An exposed β-strand edge offers backbone hydrogen bonds, while the surface beside it mixes nonpolar side chains with charged ones. A binder at this site has to reconcile the geometry of the strand with the shape and charge of that surface. The target is the N-terminal of MaoC-like dehydratase domain-containing protein from Pseudomonadota, and the sequence may cover just one domain.

Target sequence: MTRPSEIKPREGEQRGTTYDDYVIGDTLPPLHFSVTPEIMQEYAGVVDGDAAGYEVDGRRAALPSVLQVYFMAVLYSKYPPQQGGVMGSNQFRFFEPIWADESIDIVGTGRIEKKFVKRDKRYVSFSADFKDKNGRMIAQALNVSHFPE

Starting minibinder, 69 residues: MPKRIIDPEELDKPAEEFPGPEVEINVDPDDPEQVRKAIRLAAQLAAIDLAEYLANGEEVTIILDFEPR

The predicted pose of the binder on its target:
């Protein structure tokens, strides 16, 4: 079980990924994790979240933004973080709540989507799907980052 | 509903002022306070919008945009 506090980008600091290392279409190793009430409490403390505003159909939903931590872990499992990389945008599309009062097992599956140059910056985008154990889509994410020269 | 774009001067407004299933938050990445506010707002919007739009089968999309306009 991987906790948000256990996901750290520092392992790649000395040997970061370069733009040329990314392979368009490359599928990333699946990341299996569980989101539990304990993990959600830890995450809420980090982001100063207010759980009072997060009810869905009379039941308390967890902060779905916790998936951002695991989203980056999907990439880093194969492409360690490069120093100097700059996030250009980060998009989440949510389909299902994560409930604050239960544990849910999730599989994140990712893919390198595109590499492109715009305004003299080199961009890489990657995506991930987050599904429960029954294959139900919980969220989809897309990140676009660029590399300074 | 059309996409709601939130600019840096709006980051202190309550999440309830930004209705709609799709929101884009523009953030100056060199201003740590803006980044912190934007992340908090995105988390609040994701939770609120799921409650409002889930029963209607609509997706919820939250975008953080760190590039200059």
């Amino acid at each position: 079980m991987t906790r948000p506090s256990e996901i750290k980008p520092r392992e790649g600091e000395q040997r970061g990924t370069t733009y040329d290392d990314y392979v368009i279409g490359d599928t990333l190793p699946p990341l299996h994790f569980s989101v539990t009430p304990e993990i959600m409490q830890e995450y809420a403390g980090v982001v100063d979240g207010d759980a009072a505003g997060y009810e869905v159909d009379g039941r308390r939903a967890a902060l779905p933004s916790v998936l951002q931590v695991y989203f980056m872990a999907v990439l880093y499992s194969k492409y360690p973080p490069q120093q100097g990389g700059v996030m250009g945008s980060n998009q989440f599309r949510f389909f299902e709540p994560i409930w604050a009062d239960e544990s849910i097992d999730i599989v994140g599956t990712g893919r390198i989507e595109k590499k492109f140059v715009k305004r003299d910056k080199r961009y890489v985008s990657f995506s991930a799907d987050f599904k429960d154990k029954n294959g139900r889509m919980i969220a989809q994410a897309l990140n676009v980052s660029h590399f300074p020269e | 509903m059309p996409k709601r774009i939130i600019d840096p001067e709006e980051l202190d407004k309550p999440a309830e002022e930004f209705p709609g299933p799709e929101v884009e938050i523009n953030v100056d990445p060199d201003d740590p306070e803006q980044v912190r506010k934007a992340i908090r707002l995105a988390a609040q919007l994701a939770a609120i919008d799921l409650a409002e739009y889930l029963a209607n089968g609509e997706e919820v999309t939250i975008i953080l945009d760190f590039e200059p306009r």

All structures, and every shift in binding described here, come from computation and have not been checked by experiment.

At the start, the binder's third strand pairs with target N90, F92 and F94, and its helix lies across target D48, Y54 and P64. Each design is made from and compared with the template, meaning the best design so far.

The first design carries F66Y, in the loop after the third strand, where binder F66 rests against target M87 and G88 and shares a backbone hydrogen bond with G88. It is predicted to bind far worse, and the starting sequence stays the template. No reliable binding arrangement emerges, so there are no contacts to explain the loss.

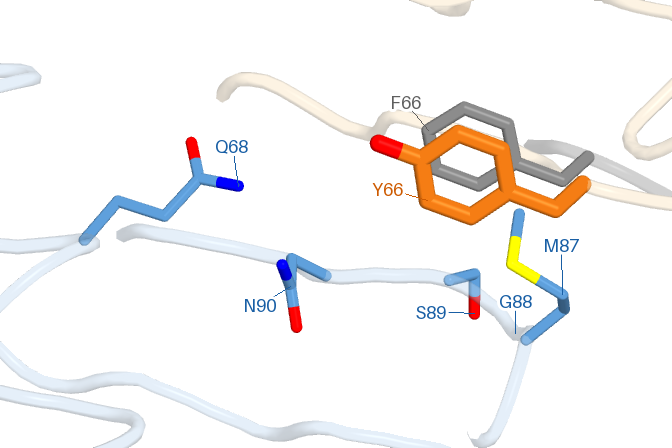
Binder substitution F66Y near target M87, G88 and S89, with the old side chain in gray, the new one in orange and target residues in blue. Only one of the repeated predictions is pictured each time, with dashes for its possible hydrogen bonds; a bond that most other predictions lack is treated as absent in the text.

Q44R replaces a glutamine on the binder's helix that lies against target Y54. This design is predicted to bind better and becomes the template. The arginine forms salt bridges with target D48 and D50, and matching that acidic pair probably outweighs a new close approach between two positive charges, binder R69 and target K118.

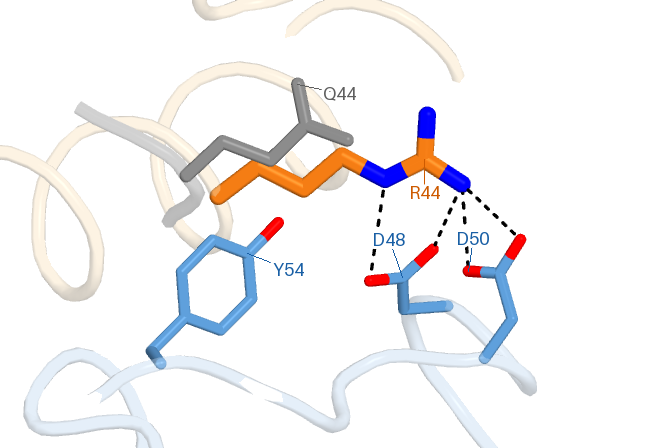
Binder substitution Q44R with target D48, D50 and Y54.

In the third strand, V60E alters a binder valine that meets target F94 through both a backbone hydrogen bond and packing. Predicted binding is far worse, and the substitution is dropped. The binder cannot be placed with confidence, perhaps because a carboxylate is costly to strip of water beside an aromatic ring.

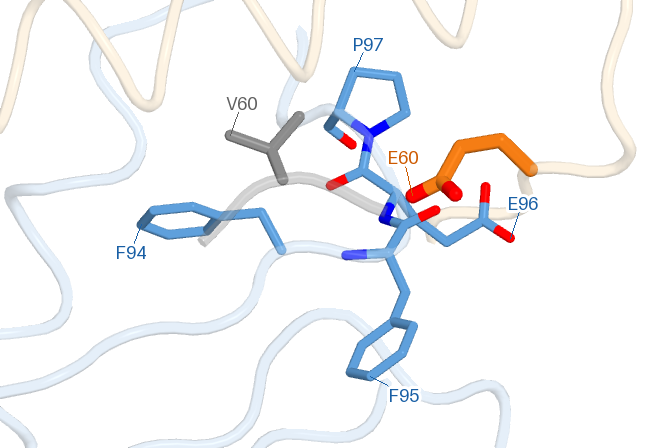
Binder substitution V60E, laid onto the template's pose, with target F94, F95, E96 and P97.

R44K exchanges the binder arginine that bridges to target D48 and D50 for another cation. The result is predicted to bind worse, so arginine stays. Lysine keeps the D48 bridge and touches target Y54 but misses D50. Elsewhere, binder A51 gains contact with target V56, and binder E67 loses a salt bridge to target K121. Arginine's broader charged group seems better suited to the acidic patch.

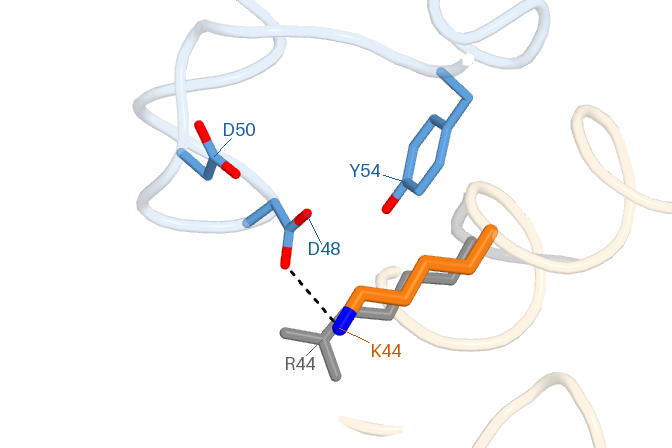
Binder substitution R44K beside target D48, D50 and Y54.

Binder I48, on the helix, leans against target Y54. With I48Y, predicted binding is about the same, and the template is kept. The tyrosine finds no lasting contact, and binder R69 moves away from target K118. The isoleucine's contact may matter little, or its loss may be offset by reduced repulsion.

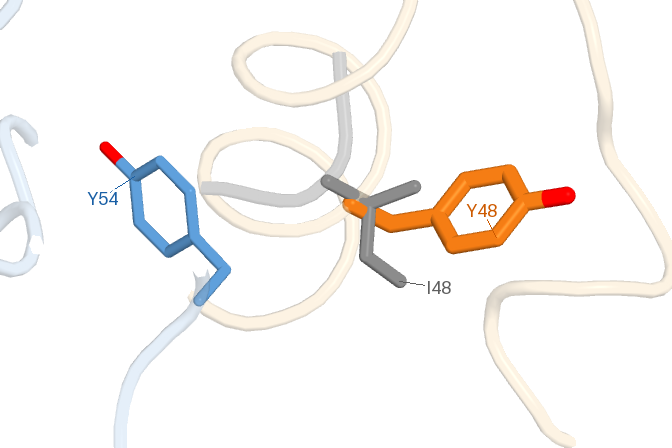
Binder substitution I48Y with target Y54.

E59A shortens a binder residue in the loop before the third strand, where the template's glutamate touches target F95. The design is predicted to bind far better and takes over as the template, now carrying Q44R+E59A. Alanine sits against target R93 and F95, although binder L54 loses contact with target F95 and E96, and binder V60 loses its packing against target F94. A small, uncharged residue may settle more easily here, but the contacts alone do not account for so large a gain.

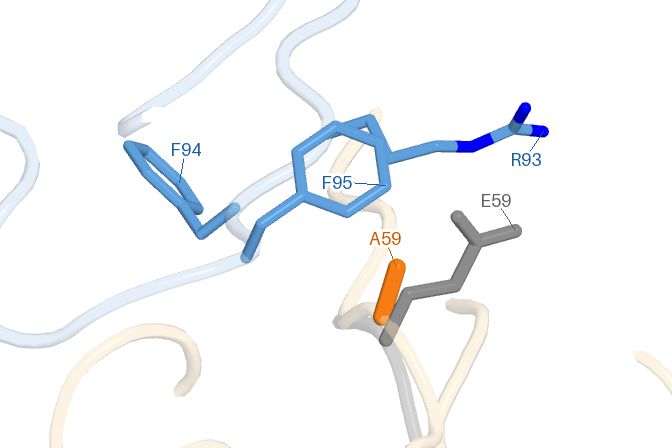
Binder substitution E59A next to target R93, F94 and F95.

On the binder's helix, I39M replaces an isoleucine in contact with target V47. The prediction is essentially unchanged, and isoleucine is retained. Methionine only grazes target Q68, while binder R40 gains a salt bridge to target D48, so the changes may roughly cancel.

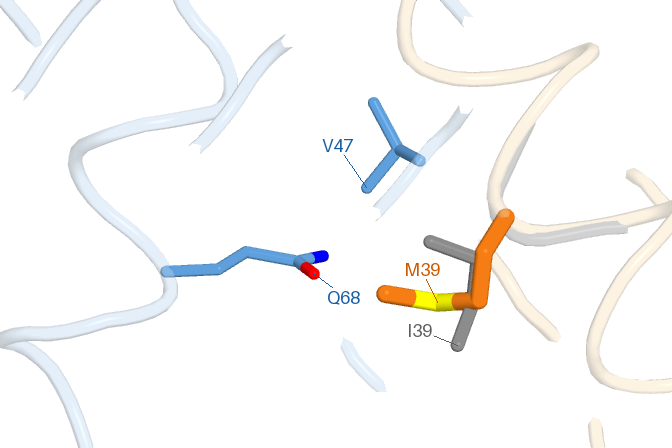
Binder substitution I39M with target V47 and Q68.

F66Y is now made on the current template, where binder F66 still meets target M87 and G88. This design is predicted to bind about equally well and is not carried forward. Tyrosine preserves both contacts and the backbone hydrogen bond, with no evident partner for its hydroxyl. The contrast with the first design suggests that the effect depends on the rest of the binder, or that the earlier prediction is less dependable.

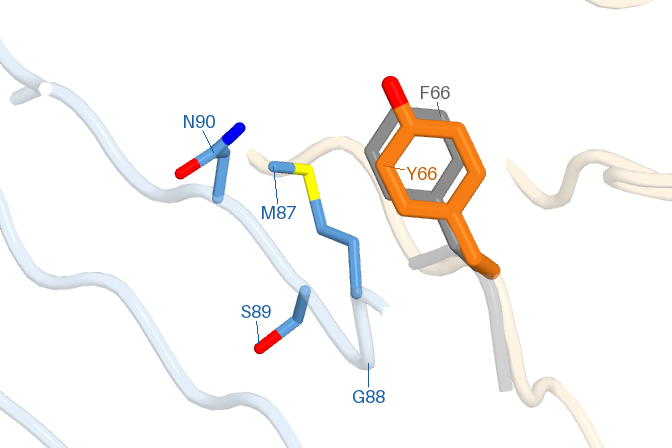
Binder substitution F66Y alongside target M87, G88, S89 and N90.

A43R puts a long, charged side chain on the helix where binder A43 touches target L63. It is predicted to bind far worse and is discarded. The arginine contacts target V47 instead, binder I39 and R40 lose their packing against target V47 and D48 respectively, and binder R44 loses its D48 salt bridge. Binder L54 regains target F95 and E96, but the added bulk appears to unseat the earlier part of the helix.

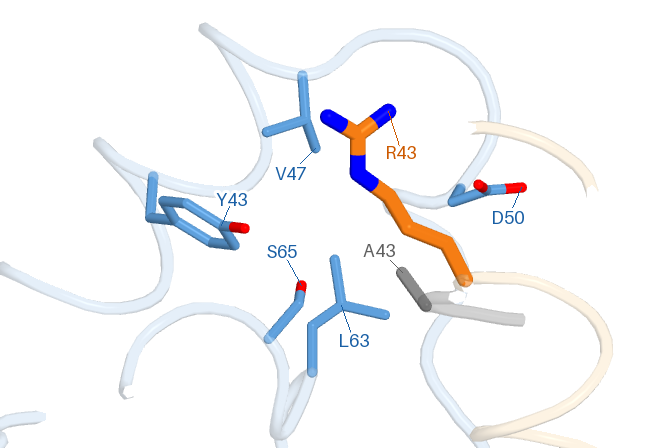
Binder substitution A43R among target Y43, V47, L63 and S65.

A43S adds a hydroxyl to the same binder alanine beside target L63. Binding is predicted to be worse, leaving the template as it is. Serine keeps the L63 contact and forms a hydrogen bond with target S65, which may not repay the cost of taking the hydroxyl out of water.

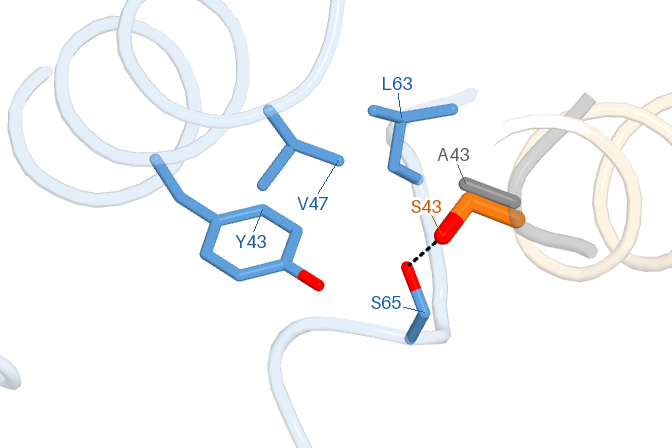
Binder substitution A43S with target Y43, V47, L63 and S65.

With A43F, an aromatic ring extends the binder methyl group that meets target L63. This design is predicted to bind far worse, and alanine remains. The complex has no dependable modelled arrangement. Taken with arginine and serine, this suggests a tight space suited to a small, nonpolar side chain.

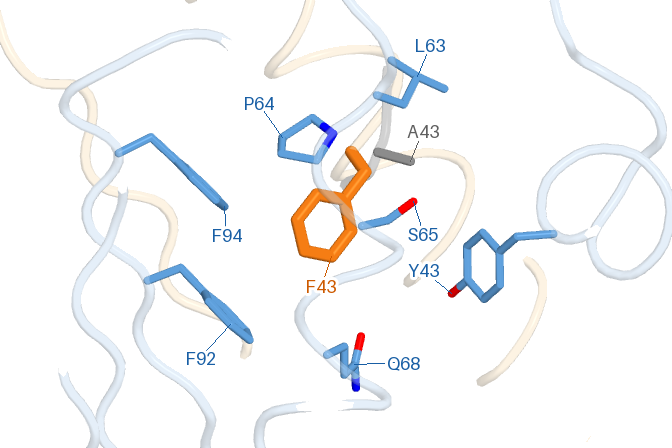
Binder substitution A43F amid target Y43, L63, P64, F92 and F94.

L64T changes a binder strand residue whose backbone hydrogen-bonds to target N90. Predicted binding hardly moves, and the template keeps leucine. Threonine makes the same bond, and binder L50 picks up a contact with target P97. The tolerance probably reflects an interaction made through the main chain.

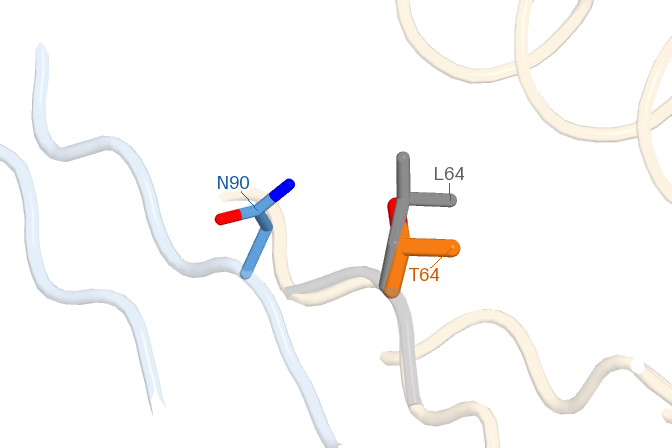
Binder substitution L64T opposite target N90.

Binder A47 faces target Y54 from the helix, and A47W gives it an indole ring. The design is predicted to bind far worse and is set aside. Tryptophan reaches target A51, G53, Y54 and A61 through P64, with hydrogen bonds to the backbone of A61 and A62. However, binder I39 parts from target V47 and binder A43 from target L63, so the ring likely wins its contacts by levering the helix out of place.

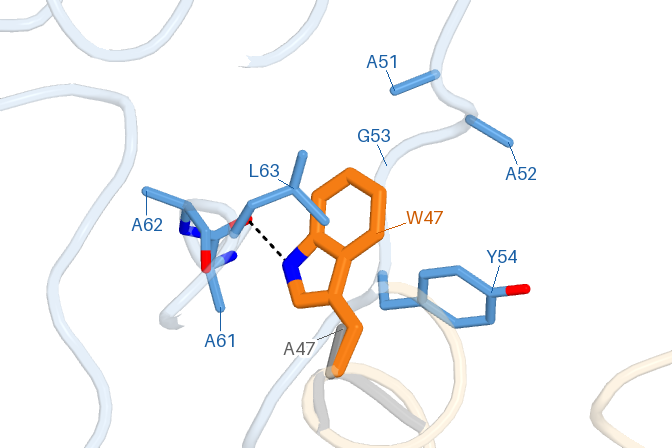
Binder substitution A47W with target G53, Y54, A61, A62 and L63.

A59M lengthens the binder's loop alanine that lies against target R93 and F95. Far worse binding is predicted, so A59 stays. Methionine touches the same residues, while binder A43 loses target L63. The local contacts do not explain the drop, though both glutamate and methionine faring worse than alanine points to a preference for small size.

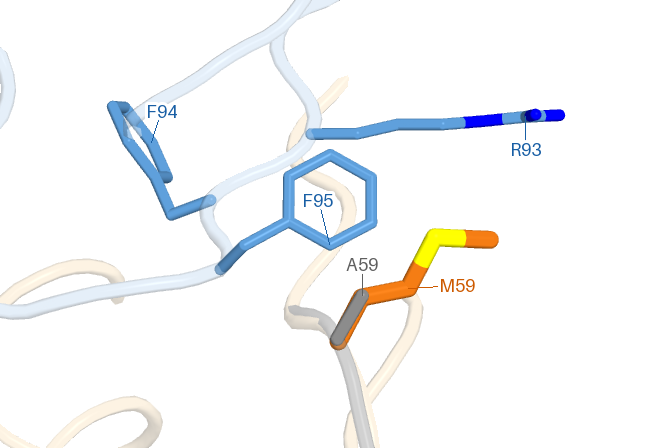
Binder substitution A59M near target R93, F94 and F95.

V60Y places an aromatic side chain on the binder residue whose backbone pairs with target F94. It is predicted to bind worse and is not kept. The backbone bond survives, but binder A43 shifts from target L63 to target V47, and binder L54 meets target F95 and E96. The larger residue may be nudging the helix aside.

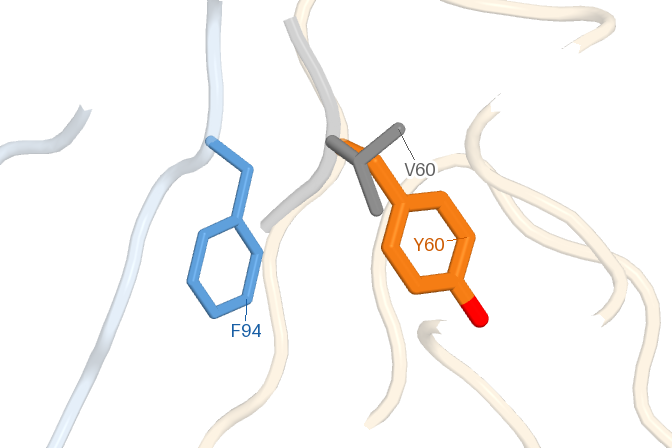
Binder substitution V60Y with target F94.

A47V adds two methyl groups to the binder's helix alanine that touches target Y54. This design is predicted to bind better and becomes the template. Valine keeps Y54 and also reaches target L63 and P64, with no contacts lost elsewhere. It seems to fill a nonpolar hollow that alanine leaves partly empty and tryptophan overfills.

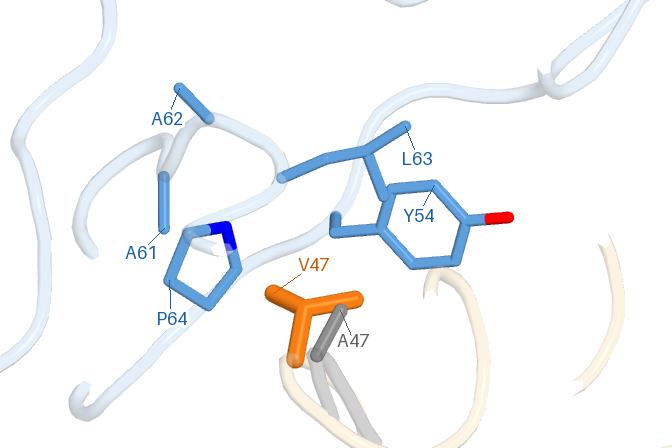
Binder substitution A47V beside target Y54, L63 and P64.

The best design overall is Q44R+A47V+E59A. It is predicted to bind far better than the start, and its interface is modelled with confidence.

Final sequence: MPKRIIDPEELDKPAEEFPGPEVEINVDPDDPEQVRKAIRLAARLAVIDLAEYLANGEAVTIILDFEPR

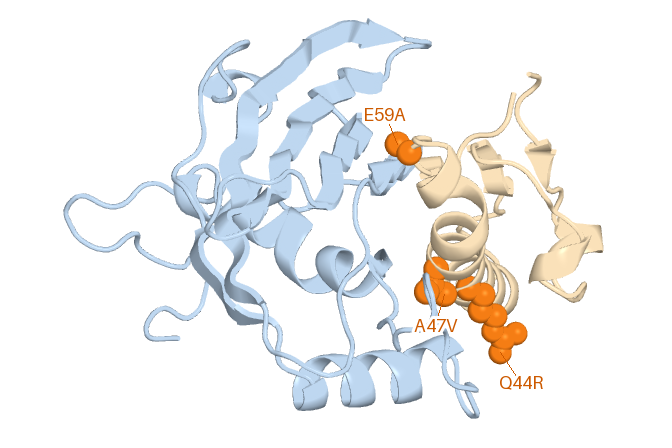
The whole final complex, with the target in pale blue, the binder in pale orange and the side chains of Q44R+A47V+E59A as orange spheres.

The predictions favor a binder that pairs with the target's strand edge while keeping its helix closely seated. Binder V60, I62 and L64 make backbone hydrogen bonds to target F94, F92 and N90. Position 64 also accepts threonine, whereas position 60 prefers compact, nonpolar valine to glutamate or tyrosine. Beyond the strand, binder F66 meets target M87 and G88, with no advantage from tyrosine, and binder E67, which no design varies, engages target K121, Y123 and H146.

On the binder's helix, the favored side chains are arginine at 44, facing the acidic patch around target D48, alanine at 43, against target L63, and a modest branched group such as valine at 47, among target Y54, L63 and P64. Binder positions 39 and 48 tolerate the substitutions tried, and loop position 59 does best with alanine beside target F95. The things to avoid are bulk or polarity at binder position 43, a long side chain at 59 and a large ring at 47. Extra contacts are not expected to improve binding when they cost the helix its existing ones.